A binder for this site on a bacterial plasmid stabilization system protein must cover a hydrophobic patch, formed by helices and an adjoining strand, while accommodating the charges around it. Burying nonpolar surface is favorable, but stripping water from an unpartnered charge is costly. This problem was examined through variants of a nanobody. All structures were modeled, so every effect on binding is a prediction rather than a measurement.

Target sequence: MNVEVLDEARLDIAEGVAFYDHQSDGAGDYFFERIFDDIDALKDTAGIHETHFGFHRKIASRHPYLIYYRIIGTGVEVVAVLDGRGRPSDIEVVLRRR

Starting nanobody: EVKLVESGGGLVQPGGSLRLSCAASGFYIFFYSMGWYRQTPGKQRDLVADINYRGKTNYGDSVKGRFTISRDNTKNTVYLQMNSLKPEDTAVYYCARPDGVLDGNYAYWGQGTQVTVSS

Predicted complex (target, then binder):
Amino acid sequence: MNVEVLDEARLDIAEGVAFYDHQSDGAGDYFFERIFDDIDALKDTAGIHETHFGFHRKIASRHPYLIYYRIIGTGVEVVAVLDGRGRPSDIEVVLRRR
Amino acid sequence: EVKLVESGGGLVQPGGSLRLSCAASGFYIFFYSMGWYRQTPGKQRDLVADINYRGKTNYGDSVKGRFTISRDNTKNTVYLQMNSLKPEDTAVYYCARPDGVLDGNYAYWGQGTQVTVSS
Repeated sequence: MNVEVLDEARLDIAEGVAFYDHQSDGAGDYFFERIFDDIDALKDTAGIHETHFGFHRKIASRHPYLIYYRIIGTGVEVVAVLDGRGRPSDIEVVLRRR
Repeated sequence: EVKLVESGGGLVQPGGSLRLSCAASGFYIFFYSMGWYRQTPGKQRDLVADINYRGKTNYGDSVKGRFTISRDNTKNTVYLQMNSLKPEDTAVYYCARPDGVLDGNYAYWGQGTQVTVSS
């Protein structure tokens, strides 16, 4: 499957990178690479994850982040990459605008 | 399949400008550093400019202040704006992507586009 990342999800990733940059040197780059690995793996695993708020939800492998995606035809569309420690109601609001 | 297609080359007079485009397919440029290299016959490819996923740019010494690399992630396209062109800028220009997302070793190349600067 081809994996696409929405503009909004790209901004979510950039926010995560900035957050981890504040934690320590190199943490933002590490976050970016690990999120890339998780998203890239969807080309082989899309559809196996449970749905939440109408989207499939993958839990990131190395960070407390949630990757929300949908399957469109033969492709995958990543709609959000969000801090999983946030309130579920805030996540739902974000996803409705995606 | 990773594919890079350069366009925008041509013949231009000294002092002129050109804008090169590199259309990428088979991957999202958002995740990768992207680069422009140039080559004259009998020489190795030289770095012209690159831009990393954070938007940080790097330029070859001979083009600093005259060339600008940029990217449009929504069009999956990388650009090279070339101003104040000199005969020494005559070369085949190649778009490049590294093998890995944080890798600095460029491994995928387009077909190249000819830029010729002469009177």

Numbering runs sequentially along each chain rather than following an antibody scheme. All mutations were in the binder, and the starting design served as the first lead.

## Step 1: Tyr28→Asp + Phe30→Trp

In CDR1, Tyr28 lay against target Glu4 and Val5, hydrogen-bonding to the latter's backbone, while Phe30 contacted target Arg10, Ile13 and Phe32. Here the mutations sharply lowered predicted binding. No reliable pose emerged, leaving their separate effects unknown.

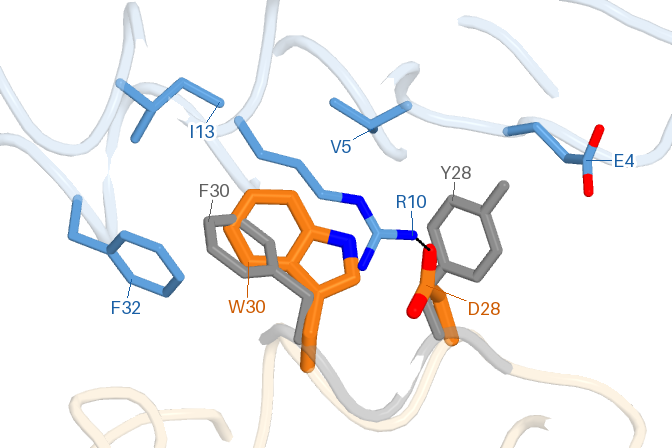
Tyr28→Asp + Phe30→Trp, with old side chains gray, new ones orange, and target Glu4, Val5, Arg10, Ile13 and Phe32 blue. The close-ups each come from a single predicted structure, whose polar contacts are dashed; some don't hold up in repeat predictions, and the text doesn't count them.

## Step 2: Phe30→Asp + Arg54→Lys

Phe30 covered part of the hydrophobic patch, and Arg54 in CDR2 formed salt bridges with target Asp21 and Asp29. Computed affinity fell far below that of the current lead. The variant could not be placed with confidence. Since lysine kept the positive charge, a carboxylate facing nonpolar surface was the likelier liability.

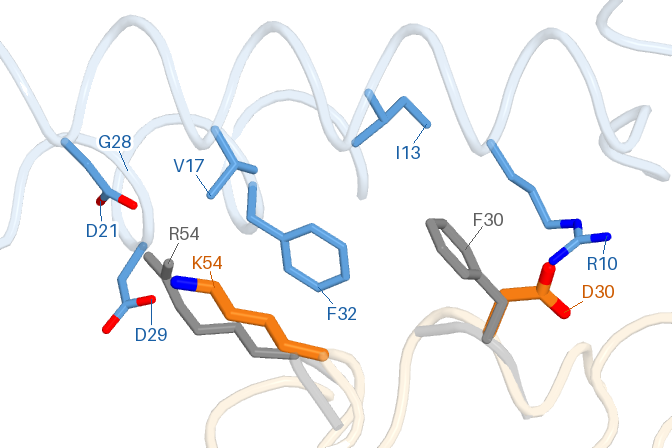
Phe30→Asp + Arg54→Lys, overlaid on the earlier pose near target Ile13, Asp21, Asp29 and Phe32.

## Step 3: Tyr28→Arg + Phe30→His

Tyr28 had met the target's strand and Phe30 its helices. Replacing them seemed to hurt modeled binding badly. The geometry was uncertain, but the more polar side chains may have covered these surfaces poorly.

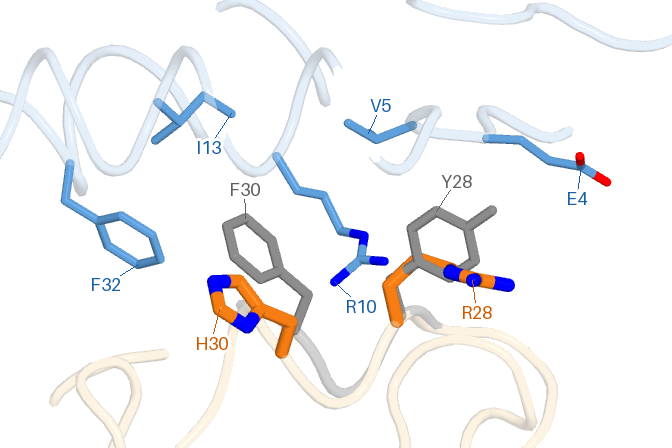
Tyr28→Arg + Phe30→His, overlaid on the earlier pose near target Val5, Arg10, Ile13 and Phe32.

## Step 4: Phe30→Trp + Phe31→Arg

Beside Phe30, binder Phe31 sat among target Val5, Ile13, Phe32 and Phe36. The variant was predicted to bind far less tightly than the current lead. It gave no dependable complex, plausibly because arginine brought a charge into nonpolar surroundings.

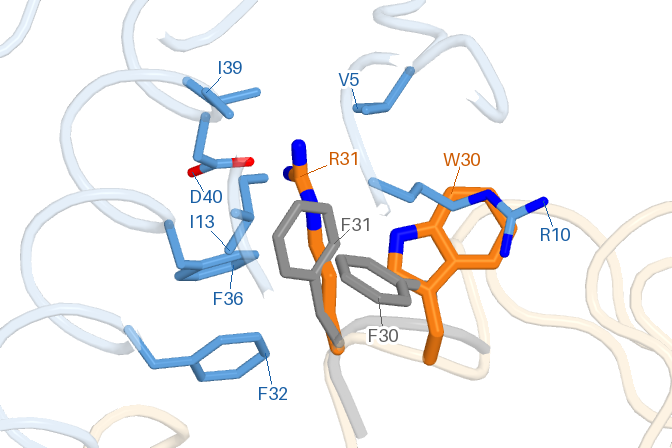
Phe30→Trp + Phe31→Arg, overlaid on the earlier pose near target Val5, Ile13, Phe32 and Phe36.

## Step 5: Tyr28→Arg + Tyr53→Asp

Tyr28 bordered the target's strand, while Tyr53 in CDR2 rested on target Phe32 and hydrogen-bonded to target Asp29. The essential result was a greatly weakened modeled interaction. Although the pose was unresolved, Asp53 could have been repelled by the tyrosine's former acidic partner.

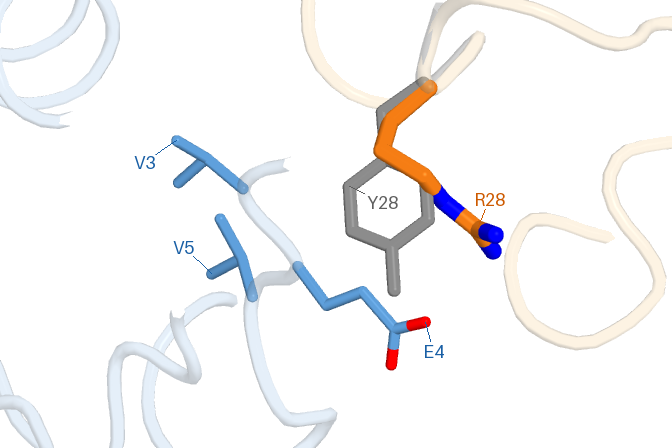
Tyr28→Arg, overlaid on the earlier pose near target Val3, Glu4 and Val5.

## Step 6: Tyr32→Val + Arg54→Ile

Binder Tyr32, in CDR1, only grazed target Phe36, whereas Arg54 paired with target Asp21 and Asp29. In prediction, the variant looked like a much worse binder than the current lead. Its placement was unreliable, but isoleucine cannot form salt bridges, which probably contributed.

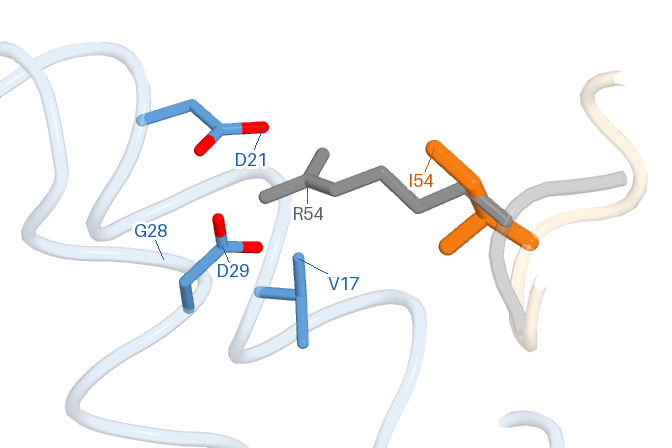
Arg54→Ile, overlaid on the earlier pose near target Val17, Asp21 and Asp29.

## Step 7: Phe30→Trp + Phe31→Leu

Both phenylalanines touched target Ile13 and Phe32. Here their replacement lowered predicted binding steeply, and no trustworthy pose resulted. Leucine preserved hydrophobicity, so ring shape may have mattered at position 31, although the tryptophan confounded that reading.

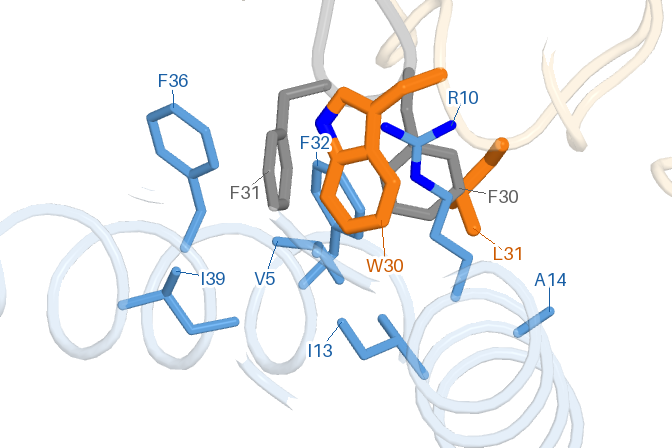
Phe30→Trp + Phe31→Leu near target Val5, Ile13, Phe32 and Phe36.

## Step 8: Tyr32→Leu + Leu102→Ile

Tyr32 brushed target Phe36, and Leu102 in CDR3 lay along target Asp29 and Glu33. Expected affinity was greatly diminished relative to the current lead. Without a credible pose, contacts could not explain the loss.

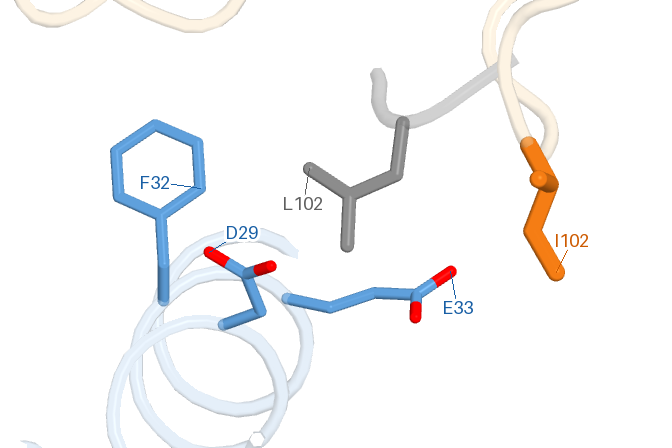
Leu102→Ile, overlaid on the earlier pose near target Asp29, Phe32 and Glu33.

## Step 9: Tyr28→Val + Arg54→Lys

Tyr28 supplied the hydrogen bond to target Val5, and Arg54 the bridges to target Asp21 and Asp29. The mutations seemed not to matter for predicted binding, and the starting design remained the current lead. Lys54 kept both bridges, while Val28 only skimmed target Val3 and Arg10. Either cation apparently served at position 54, and the backbone hydrogen bond looked dispensable.

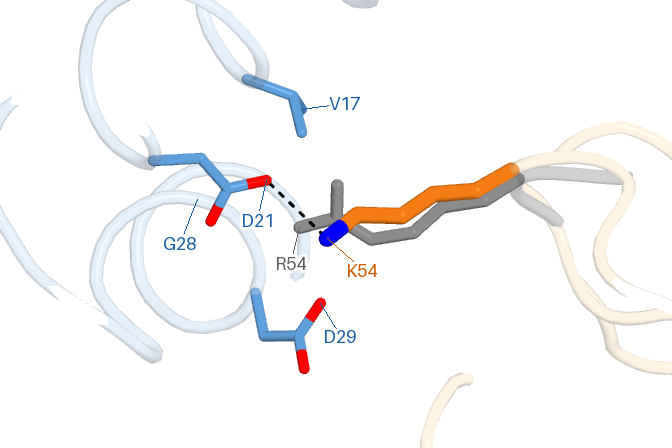
Arg54→Lys near target Val17, Asp21 and Asp29.

## Step 10: Tyr28→Asp + Gly100→Arg

Tyr28 contacted target Glu4 and Val5, while Gly100 in CDR3 had no persistent partner. The variant was predicted to bind far more tightly than the current lead, and replaced it. Asp28 formed a salt bridge with target Arg10, and binder Val101 gained contact with target Phe32. The charge pair was a plausible cause, although Arg100, which made no steady contact, may have helped by shaping its loop.

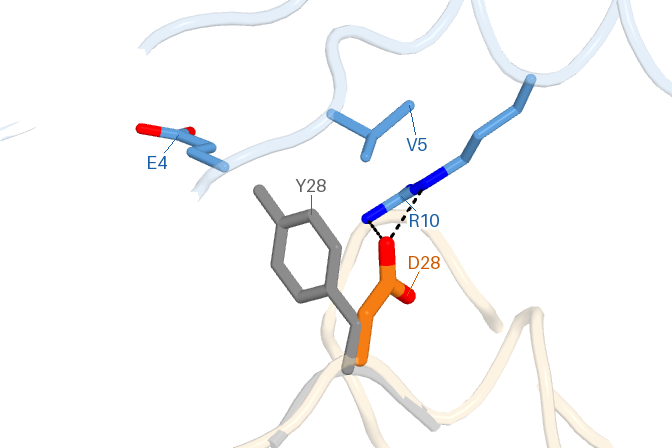
Tyr28→Asp near target Glu4, Val5 and Arg10.

## Step 11: Asp28→Ser + Val101→Tyr

Asp28 paired with target Arg10, and Val101 in CDR3 nestled against target Phe32 and Phe36. The main consequence was a much weaker computed interaction. Ser28 and Tyr101 scarcely reached target Arg10 and Arg34, respectively. Losing the charge pair and nonpolar packing apparently outweighed a new bridge from binder Arg100 to target Asp37.

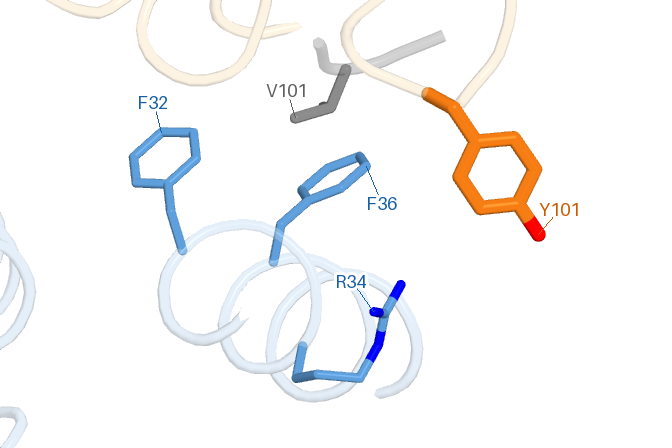
Val101→Tyr near target Phe32, Arg34 and Phe36.

## Step 12: Asp28→Glu + Phe30→Trp

Asp28 and Phe30 both engaged target Arg10, with the ring also covering target Ile13 and Phe32. The modeled variant looked like a far poorer binder than the current lead. Its pose was uncertain, so crowding between the enlarged side chains remained conjecture.

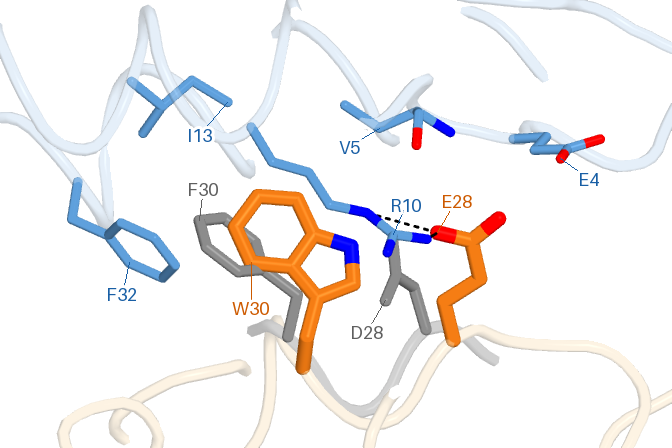
Asp28→Glu + Phe30→Trp near target Val5, Arg10, Ile13 and Phe32.

## Step 13: Phe30→Trp + Leu102→Val

Phe30 met target Arg10, Ile13 and Phe32, while Leu102 spanned target Asp29, Phe32 and Glu33. Here the pair lowered predicted binding severely. Trp30 kept the same partners, but Val102 lost target Phe32, binder Phe31 lost target Ile13, and framework Asn73 lost its backbone hydrogen bond to target Arg10. Binder Arg100 bridged to target Glu33 but approached the target's like-charged Arg34. Looser packing and repulsion may both have contributed.

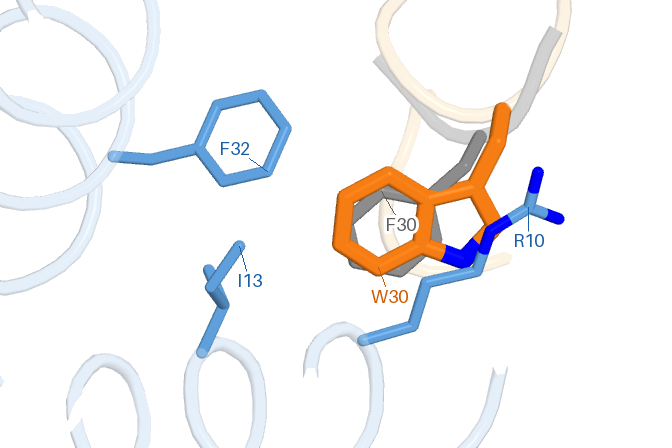
Phe30→Trp near target Arg10, Ile13 and Phe32.

## Step 14: Pro98→Ala + Asp103→Ser

Neither CDR3 residue touched the target consistently. Predicted affinity improved over the current lead, and both mutations were carried forward. The new side chains also lacked steady contacts, yet binder Tyr32, Asn73 and Val101 gained packing against target Phe36, Arg10 and Glu33, respectively, while Leu102 lost target Phe32. The benefit was presumably indirect, perhaps through a relaxed loop or less negative charge near an acidic helix.

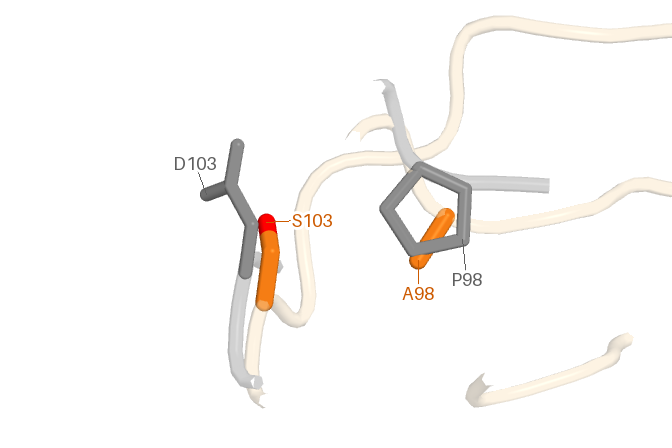
Pro98→Ala + Asp103→Ser, with no target residue close enough to draw.

## Step 15: Asp28→Tyr + Phe30→Trp

Asp28 held the bridge to target Arg10, and Phe30 lay over target Arg10, Ile13 and Phe32. The variant was expected to bind more tightly than the current lead, and succeeded it. Tyr28 leaned on target Val5 and Arg10, Trp30 retained the phenylalanine's partners, and binder Leu102 regained target Phe32. Broader aromatic coverage may have repaid the loss of the salt bridge and of the hydrogen bond from binder Asn73, though neither mutation was tested alone.

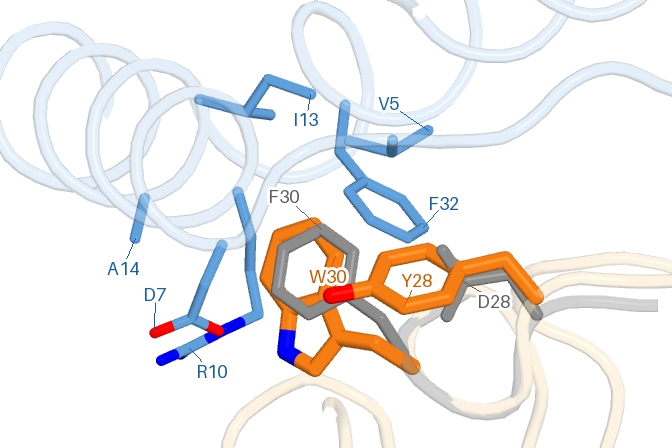
Asp28→Tyr + Phe30→Trp near target Val5, Arg10, Ile13 and Phe32.

## Step 16: Phe31→Leu + Leu102→Ile

Phe31 contacted target Val5, Ile13, Phe32 and Phe36, and Leu102 adjoined target Asp29, Phe32 and Glu33. The net effect was a greatly weakened predicted interaction, so the current lead stood. No convincing pose was obtained. Both mutations conserved hydrophobicity, suggesting that shape mattered at one or both positions.

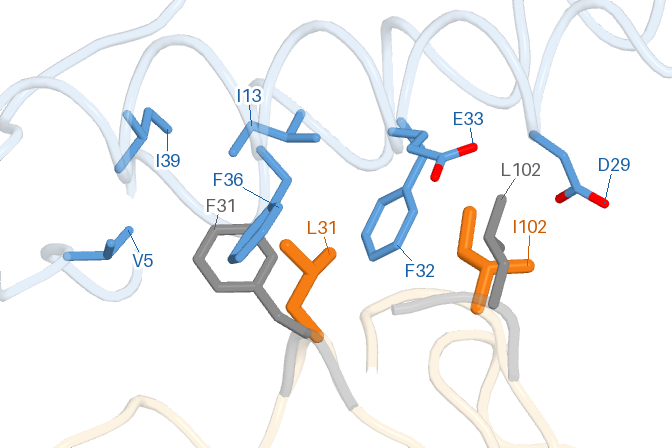
Phe31→Leu + Leu102→Ile, overlaid on the earlier pose near target Ile13, Asp29, Phe32, Glu33 and Phe36.

## The resulting interface

The best design came from step 15 and differed from the start by Phe30→Trp + Pro98→Ala + Gly100→Arg + Asp103→Ser. Its interface was modeled with confidence, and its predicted binding far exceeded that of the start.

Final sequence: EVKLVESGGGLVQPGGSLRLSCAASGFYIWFYSMGWYRQTPGKQRDLVADINYRGKTNYGDSVKGRFTISRDNTKNTVYLQMNSLKPEDTAVYYCARADRVLSGNYAYWGQGTQVTVSS

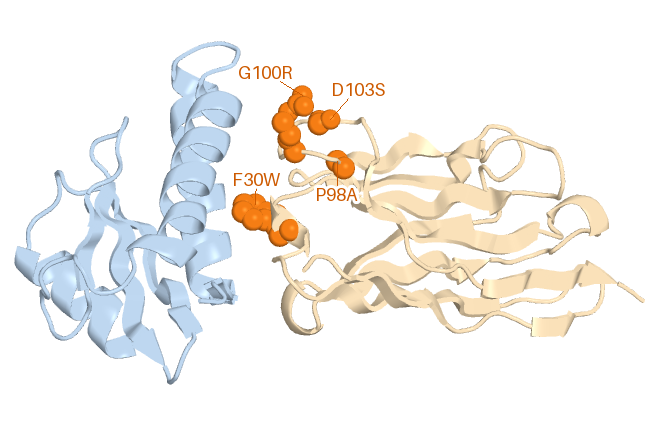
The final complex, with the target pale blue, the binder pale orange and side chains differing from the start as orange spheres.

Overall, the predictions favored aromatic residues at binder positions 30 and 31 over target Ile13 and Phe32, flanked by Tyr32, Val101 and Leu102. They also favored Tyr53 and a cation at position 54, facing the acidic edge formed by target Asp21 and Asp29. Position 28 could engage target Arg10 through either aspartate or tyrosine, depending on context. Trp30 accompanied a gain only alongside Tyr28, Phe31 and the altered CDR3, whose Ala98, Arg100 and Ser103 probably acted indirectly.

Because mutations came in pairs, the liabilities were inferred rather than isolated. The predictions argued against charge or marked polarity at positions 30 and 31, an acid at 53, a neutral residue at 54 and bulk at 101, and against even conservative replacement of Phe31 or Leu102.